# Mutating a minibinder against a Selenomonas N-acetyltransferase

The target is UDP-4-amino-4,6-dideoxy-N-acetyl-beta-L-altrosamine N-acetyltransferase from Selenomonas.

Target sequence: MLKHGKYSLHPIRQEDLSTLLEWRNSERIASEMLTSHEITWEEHEAWFQRLRRHDPLRHFVFCYEDRAISYMGFSDWDEENKRCSSSSYIGAVTDVPIDAGLFVDYLGLEYIFSRTEINKVWSYVFAHNKRAYKLNLLLGYKEEGYLRQHFLQHGEFQDVHVIGILRSEWQREKERLDHLYGGAEV

Starting minibinder sequence: MLNKDKNGAHFEVLKKLVKEYVDKIVSIFLRHEKEGTLTEENQEHFKLQFEYLGDSVKEEIEYIKRLAEK

Predicted complex (target, then binder):
């Protein structure tokens, strides 16, 4: 378990499944998918068993004051090239601090660069998602590309930013952020 | 306004969260100013934090409006 102030990150546990399912089936998350069918408990539990067998310690729940508020996960795991992709979302819809997204990614990066041999974390960010792009800039991610009409989402083609951060860059950025936010927990 | 009491509650929560965020970053800024540790890089970081706040508020307002239009 990793912590920063009132925030914490822990691997997905059996007791987290109902909350994760509620988020997946919630209007806020489902409205971004428009064609999603409601996920059954059986489908969701099968998904969790696959994660436990094949992707241990790559999928997490992020908490504020012990209340689960976000999912964080790592995919596209490439042991040879020492890189992976990341994704996260805020699942909770009430009483989520505005800086929660910064710290879920802060703890995710600290986990990956302190506990694994991964050298690079990369991500796609939709061009229309200016908030997420700025959030990644606050963490020190760098733009590596812009992919035109890369995804078809809800009947419309979407551009994406390709962003990334290296182990050596995170070592410096973490030090800067820790110095800057040294009184943030108060 | 289609659900006045429900929309009012959502905006009160948003107002509280905005105040908490602003109070936090202003407190950090003032501490660094007093200590003489406010670098140019840190000033740019605070500017980006306010831009991030603006986008966060815009997204939440749009979400609240979608709830009212169902």
């Amino acid at each position: 378990m990793l912590k920063h102030g009132k925030y914490s990150l822990h691997p997905i546990r059996q007791e987290d499944l109902s909350t994760l399912l509620e988020w997946r089936n919630s209007e806020r998350i489902a409205s971004e998918m428009l064609t999603s069918h409601e996920i059954t408990w059986e489908e969701h539990e099968a998904w969790f068993q696959r994660l436990r067998r094949h992707d241990p310690l790559r999928h997490f729940v992020f908490c504020y004051e012990d209340r689960a508020i976000s999912y964080m996960g790592f995919s596209d795991w490439d042991e040879e090239n020492k890189r992976c992709s990341s994704s996260s979302y805020i699942g909770a819809v009430t009483d989520v601090p505005i800086d929660a997204g910064l710290f879920v990614d802060y703890l995710g990066l600290e986990y990956i660069f302190s506990r694994t041999e991964i050298n690079k974390v990369w991500s796609y960010v939709f061009a229309h998602n200016k908030r997420a792009y700025k959030l990644n800039l606050l963490l020190g991610y760098k733009e590596e590309g812009y992919l035109r009409q890369h995804f078809l989402q809800h009947g419309e083609f979407q551009d994406v930013h390709v962003i990334g951060i290296l182990r050596s860059e995170w070592q410096r950025e973490k030090e800067r952020l820790d110095h800057l936010y040294g009184g943030a927990e108060v | 306004m289609l659900n006045k009491d429900k929309n009012g509650a959502h905006f009160e929560v948003l107002k509280k969260l905005v105040k908490e965020y602003v109070d936090k970053i202003v407190s950090i800024f003032l501490r660094h100013e007093k200590e003489g540790t406010l670098t140019e890089e840190n000033q740019e970081h605070f500017k980006l934090q306010f831009e991030y706040l603006g986008d966060s508020v815009k997204e939440e307002i749009e979400y609240i409006k979608r709830l009212a239009e169902k």

All structures and binding outcomes here are computed rather than measured.

## Trial 1: K24E

Can the binder take K24E without losing predicted binding?

Result: Yes, binding is expected to hold steady. On the binder's first helix, K24 forms a salt bridge with target D99, and glutamate leaves two negative charges close together instead. The reversal is tolerated, which suggests that this bridge contributes little. The starting design remains the incumbent, the best design so far.

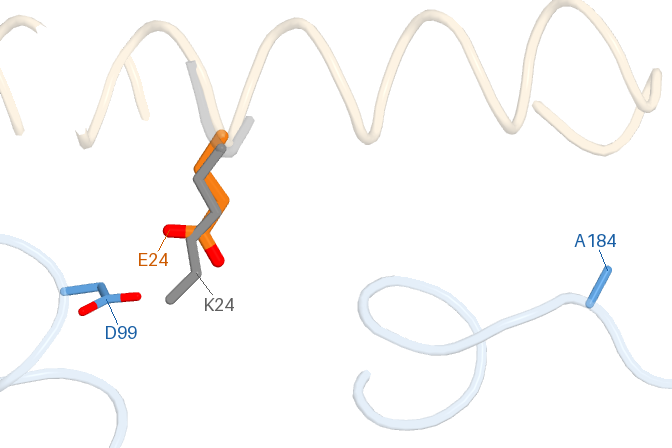
K24E near target D99 and A184, with the old side chain gray, the new one orange and target residues blue. In every panel, a dashed line is a polar contact in that particular model; the text follows the consensus of the predictions, so the two can differ.

## Trial 2: I28L

Would the I28L variant bind better or worse than the incumbent?

Result: Neither; predicted binding is about the same. On the first helix, I28 rests against target L180, Y181 and A184. Leucine, similarly hydrophobic but branched differently, keeps only Y181, at no evident cost. The mutation is not kept.

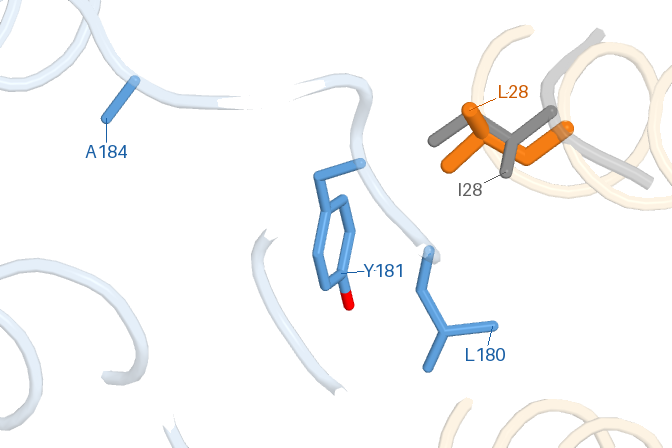
I28L beside target L180, Y181 and A184.

## Trial 3: N42Y

Does binding rise after N42Y?

Result: Yes, it is predicted to rise. On the binder's second helix, N42 touches only target L180. Tyrosine keeps that contact, extends to target R176 and H179, and hydrogen bonds to H179. Its large ring and polar tip probably suit this partly polar stretch of target helix. Binder E41 also loses its close approach to the like-charged target E173. This variant becomes the incumbent.

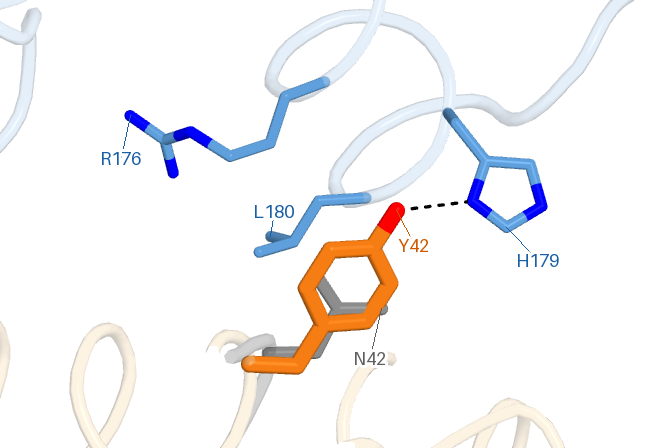
N42Y beside target R176, H179 and L180.

## Trial 4: I28L

With Y42 in place, can I order I28L without worrying about losing binding?

Result: Yes, computed binding holds steady. Isoleucine touches target L180 and Y181, while leucine again touches only Y181. The new background gives leucine no advantage, so I28 stays.

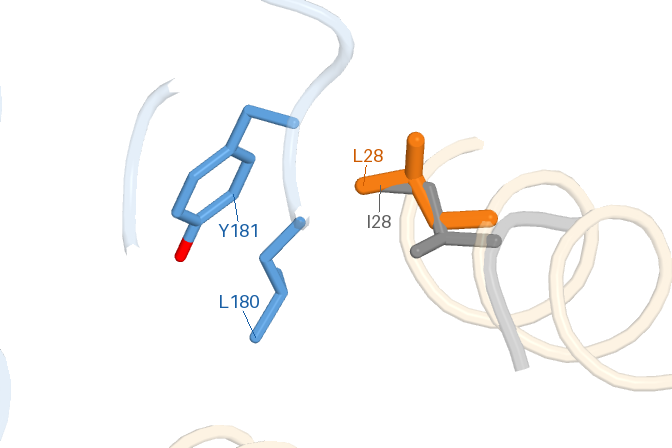
I28L with target L180 and Y181.

## Trial 5: L17N

Is L17N likely to bind better or worse than the incumbent?

Result: Neither; the prediction is about the same. L17, on the first helix, lies against V96 and I98 in a target loop. Asparagine still meets I98 and hydrogen bonds to the V96 backbone, while binder K16 gains a salt bridge with target D95. These polar contacts may offset the lost hydrophobic one. The incumbent stands.

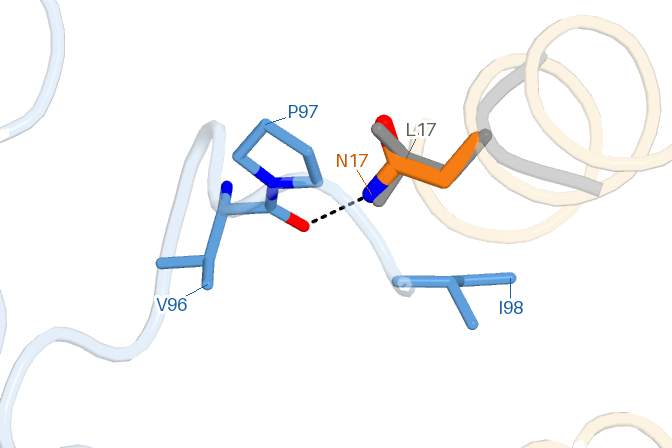
L17N next to target V96, P97 and I98.

## Trial 6: Y42L

Does Y42L raise predicted binding?

Result: No, predicted binding falls sharply. Leucine reaches only target L180, giving up the tyrosine's contacts with R176 and H179, including the hydrogen bond. Binder H32 and H45 also lose hydrogen bonds to the target's L180 backbone and Y181, respectively, and binder T37 parts from target H179. Hydrophobicity alone seems insufficient here, and tyrosine may also help position its neighbours. Y42 stays.

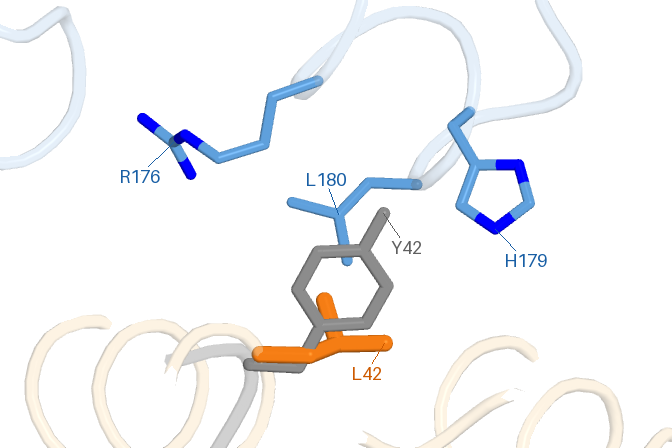
Y42L beside target R176, H179 and L180.

## Trial 7: F11L

Can F11L go in without a loss of binding?

Result: Yes, modelled binding holds level. Neither side chain makes a lasting target contact from this first-helix position, which probably explains the tolerance. A salt bridge appears between binder E41 and target R172 without evident benefit. The mutation is not carried forward.

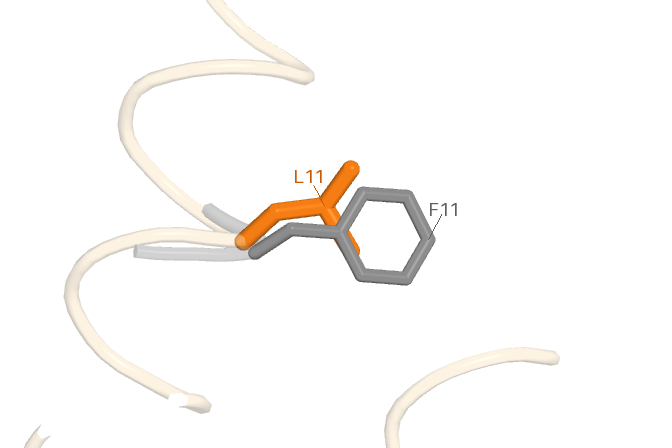
F11L, with no target residue close enough to draw.

## Trial 8: V18Y and E60M

Would V18Y with E60M bind better or worse than the incumbent?

Result: Far worse, by prediction. At position 18 on the first helix, tyrosine contacts target I98 as valine does. On the second helix, methionine abolishes E60's salt bridge with target R28. Binder Y52, L53 and D55 lose contact with target L138, I98 and K130, respectively, and binder E41 again approaches target E173.

The bulky ring may disturb the surrounding fit, but its effect cannot be separated from that of the lost bridge. Both mutations are dropped.

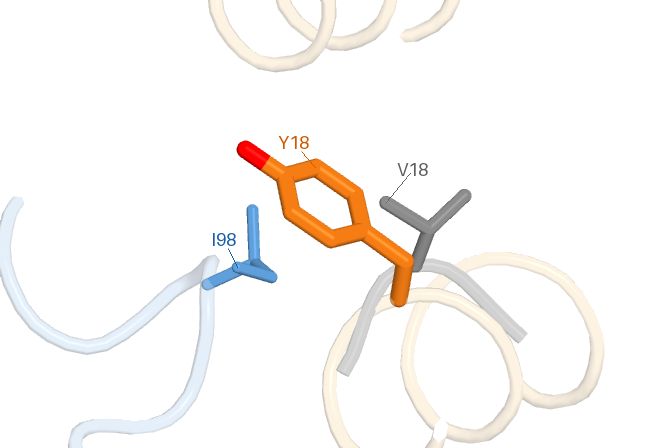
V18Y next to target I98.

## Trial 9: V18R

Does binding go up with V18R?

Result: No, it is predicted to fall steeply. Valine sits against target I98, whereas arginine only grazes it. Binder Y52 gains a hydrogen bond to target R131 but again loses target L138. A long, charged side chain appears to fit poorly in this hydrophobic spot, so V18 stays.

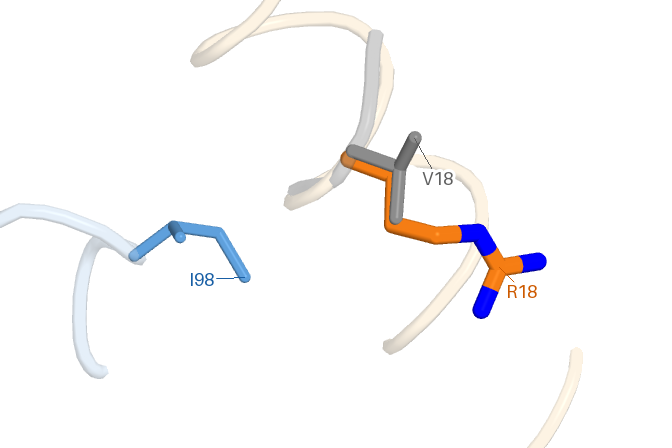
V18R next to target I98.

## Trial 10: Q49A and E51R

Can I order Q49A with E51R without sacrificing binding?

Result: Yes, binding is expected to improve. Both positions lie on the second helix. Q49 touches target L138 and hydrogen bonds to target Y181, while alanine merely brushes L138. Arginine at 51 lies against target K134, as glutamate does. Elsewhere, binder I25 gains contact with Y181, and binder H32 moves its hydrogen bond from the backbone of target L180 to that of H179.

The smaller alanine may let the helices settle differently, but the direct contacts do not explain the gain, and neither mutation is tested alone. The variant carrying both becomes the incumbent.

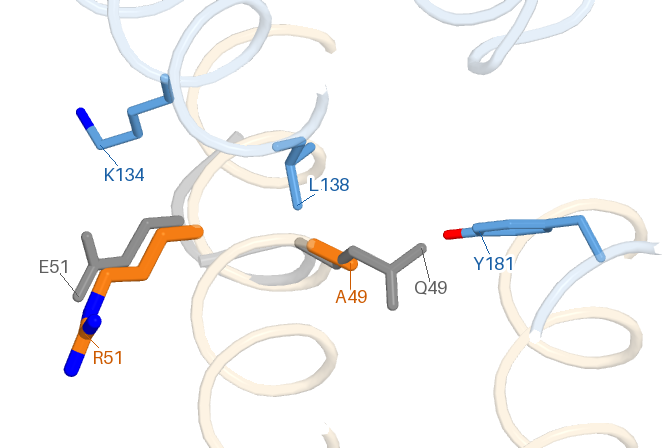
Q49A and E51R with target K134, L138 and Y181.

## Trial 11: K24Q and E41Y

Does K24Q with E41Y bind better or worse than the incumbent?

Result: Worse, according to the prediction. Glutamine replaces K24's salt bridge to target D99 with a hydrogen bond. On the second helix, E41 forms a salt bridge with target R172, touches R176 and sits near E173. Tyrosine keeps the R176 contact and hydrogen bonds to E173 and R176, but loses the bridge.

Since K24E is tolerated in trial 1, E41Y is the likelier cause, although this trial cannot isolate it. Neither mutation is kept.

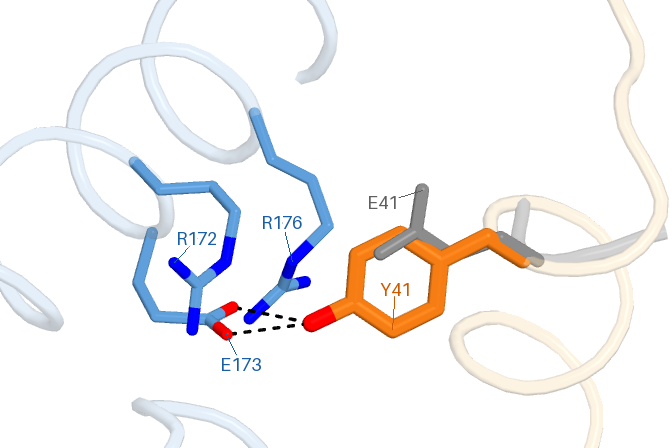
E41Y among target R172, E173 and R176.

## Trial 12: N7L and V18T

Does binding rise after N7L and V18T?

Result: No, computed binding stays flat. Position 7, on the first helix, has no persistent target contact with either residue. Threonine at 18 touches target I98 more lightly than valine, but its similar size probably makes it easy to accommodate. Other contacts shift, with binder Y42 leaving target R176 and binder Y63 leaving target V93, to no net effect. The incumbent is unchanged.

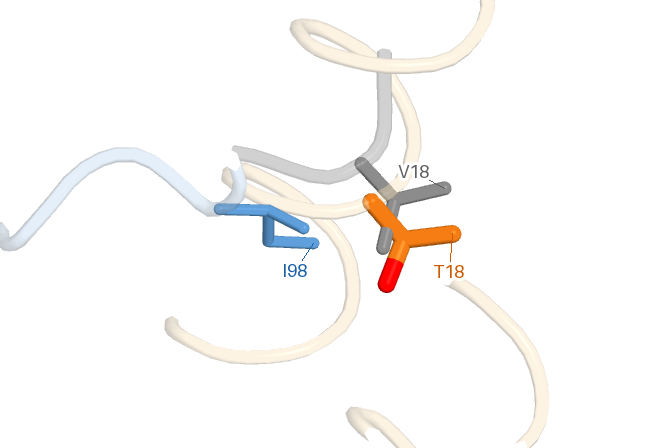
V18T beside target I98.

## Trial 13: V13D

Can the binder accept V13D without losing its hold on the target?

Result: Yes, binding is predicted to hold steady. V13, on the first helix, only skims target D95. Aspartate contacts target T94 and hydrogen bonds to the D95 backbone, but also brings its negative charge near that of D95. These effects may cancel. V13 is retained.

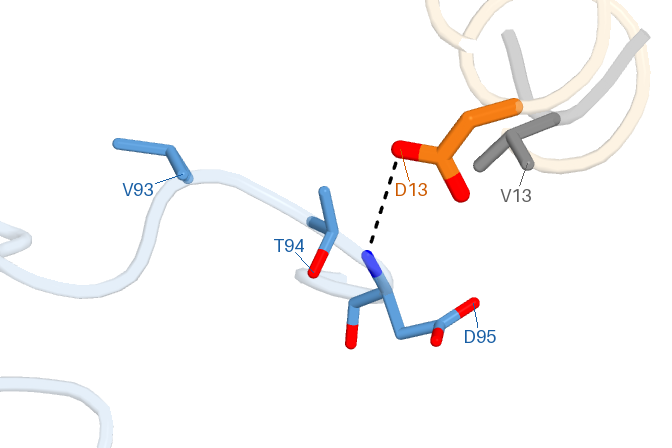
V13D near target V93, T94 and D95.

## Trial 14: H10L and V13D

Would H10L with V13D bind better or worse than the incumbent?

Result: Neither; modelled binding is about the same. H10, on the first helix, has no stable target contact, and leucine only just reaches target V93 and T94. D13 repeats its mix of hydrogen bonding and like charges. Among other shifts, binder R66 gains a salt bridge with target E27, while binder V18 loses target I98. Neither mutation is adopted.

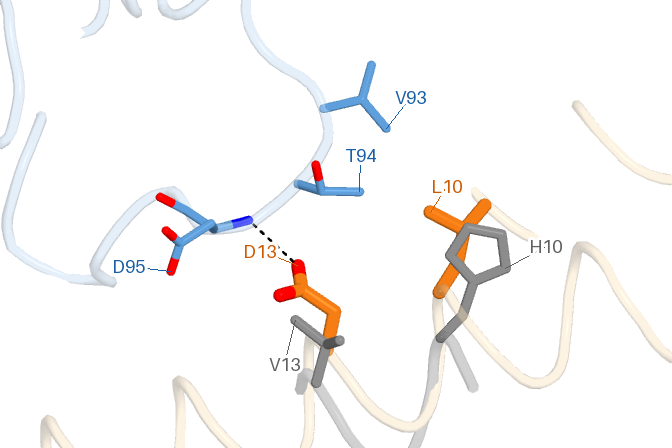
H10L and V13D near target V93, T94 and D95.

## Trial 15: V18T and I28L

Does pairing V18T with I28L increase binding?

Result: No, predicted binding stays flat. Threonine again loosens the contact with target I98. Leucine keeps target Y181 and exchanges L180 for A184. The hydrogen bond to the target's L180 backbone passes from binder R31 to H32, and binder I25 loses Y181. Preserving side-chain size seems to make these changes tolerable, but the incumbent stays.

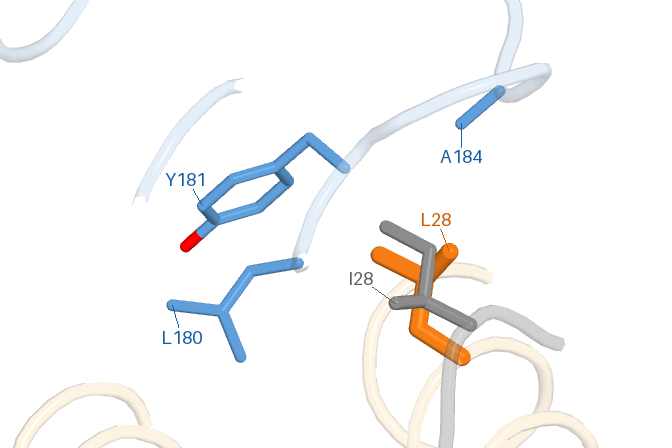
I28L with target L180, Y181 and A184.

## Trial 16: V18T

Can I order V18T alone without giving up binding?

Result: Yes, binding is expected to stay level. Contact with target I98 becomes faint, with no changes elsewhere. Set beside the arginine and tyrosine variants, this suggests that small size matters more at position 18 than strict hydrophobicity. The incumbent keeps valine.

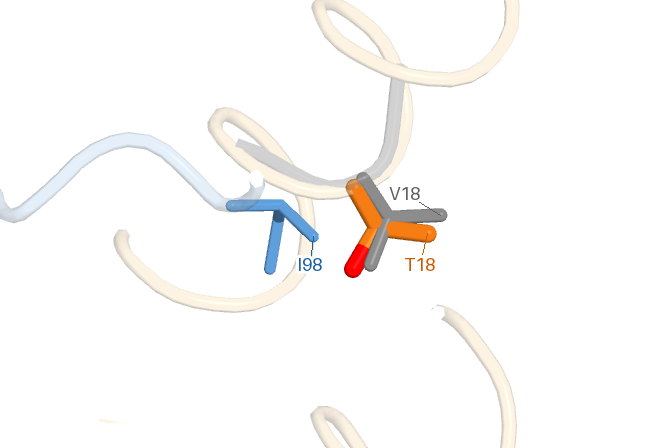
V18T with target I98.

## Trial 17: I28L and K58E

Would I28L with K58E bind better or worse than the incumbent?

Result: Neither; predicted binding is much the same. Leucine keeps target Y181 and loses L180, while position 58, on the second helix, makes no lasting target contact with either charge. Binder I25 loses Y181, and binder R31 switches its hydrogen bond from the backbone of target L180 to that of G182. This edge of the interface seems able to rearrange at little cost. Neither mutation is kept.

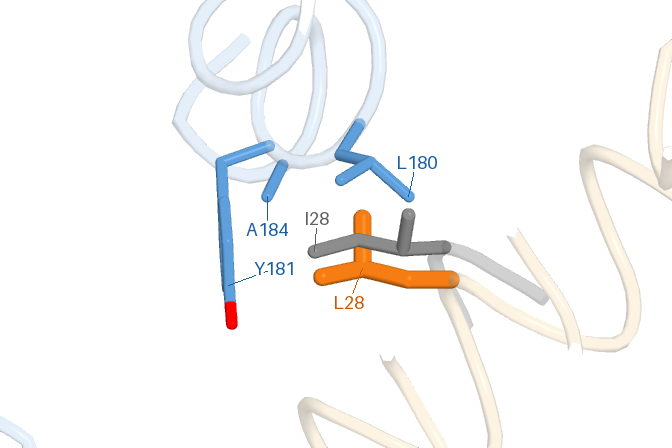
I28L near target L180, Y181 and A184.

## The final design

The best design is the incumbent from trial 10, carrying N42Y, Q49A and E51R. It is predicted to bind far better than the starting design, and its interface is modelled with confidence.

Final sequence: MLNKDKNGAHFEVLKKLVKEYVDKIVSIFLRHEKEGTLTEEYQEHFKLAFRYLGDSVKEEIEYIKRLAEK

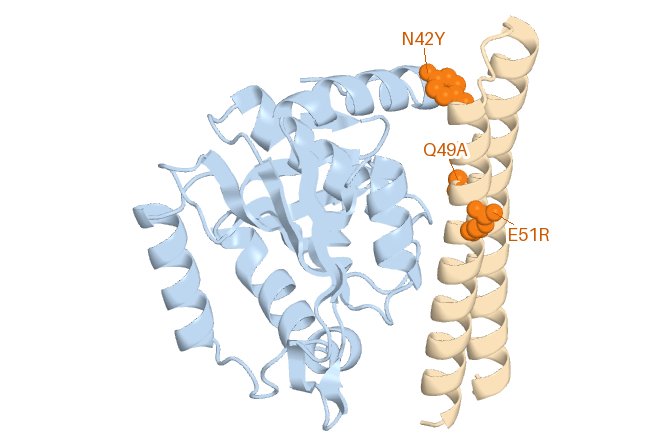
The whole final complex, with the target pale blue, the binder pale orange and the side chains that differ from the start as orange spheres.

## What this target wants from a binder

The predictions most clearly favor tyrosine at binder position 42, where it spans target R176, H179 and L180 and offers a hydrogen bond. They also favor A49 with R51, though only as a tested pair.

In the modelled interface, binder L17, V18, Y21, Y52 and L53 gather around target I98. Binder L48 and Y52 cover the target helix bearing L138, while binder I25, I28, H45 and F46 meet the patch formed by target L180 and Y181. Around these mostly hydrophobic and aromatic contacts, the acidic binder residues E41, D55 and E59 pair with target R172, K134 and R131. Many of these positions are never mutated, so their importance is inferred from structure alone.

The predictions favor a compact side chain at binder position 18, either valine or threonine, and tolerate the substitutions tried at 13, 17 and 28, as well as K24E. They argue against arginine at 18 and leucine or asparagine at 42. They also disfavor V18Y with E60M and K24Q with E41Y, two pairs that each give up a salt bridge to a target arginine.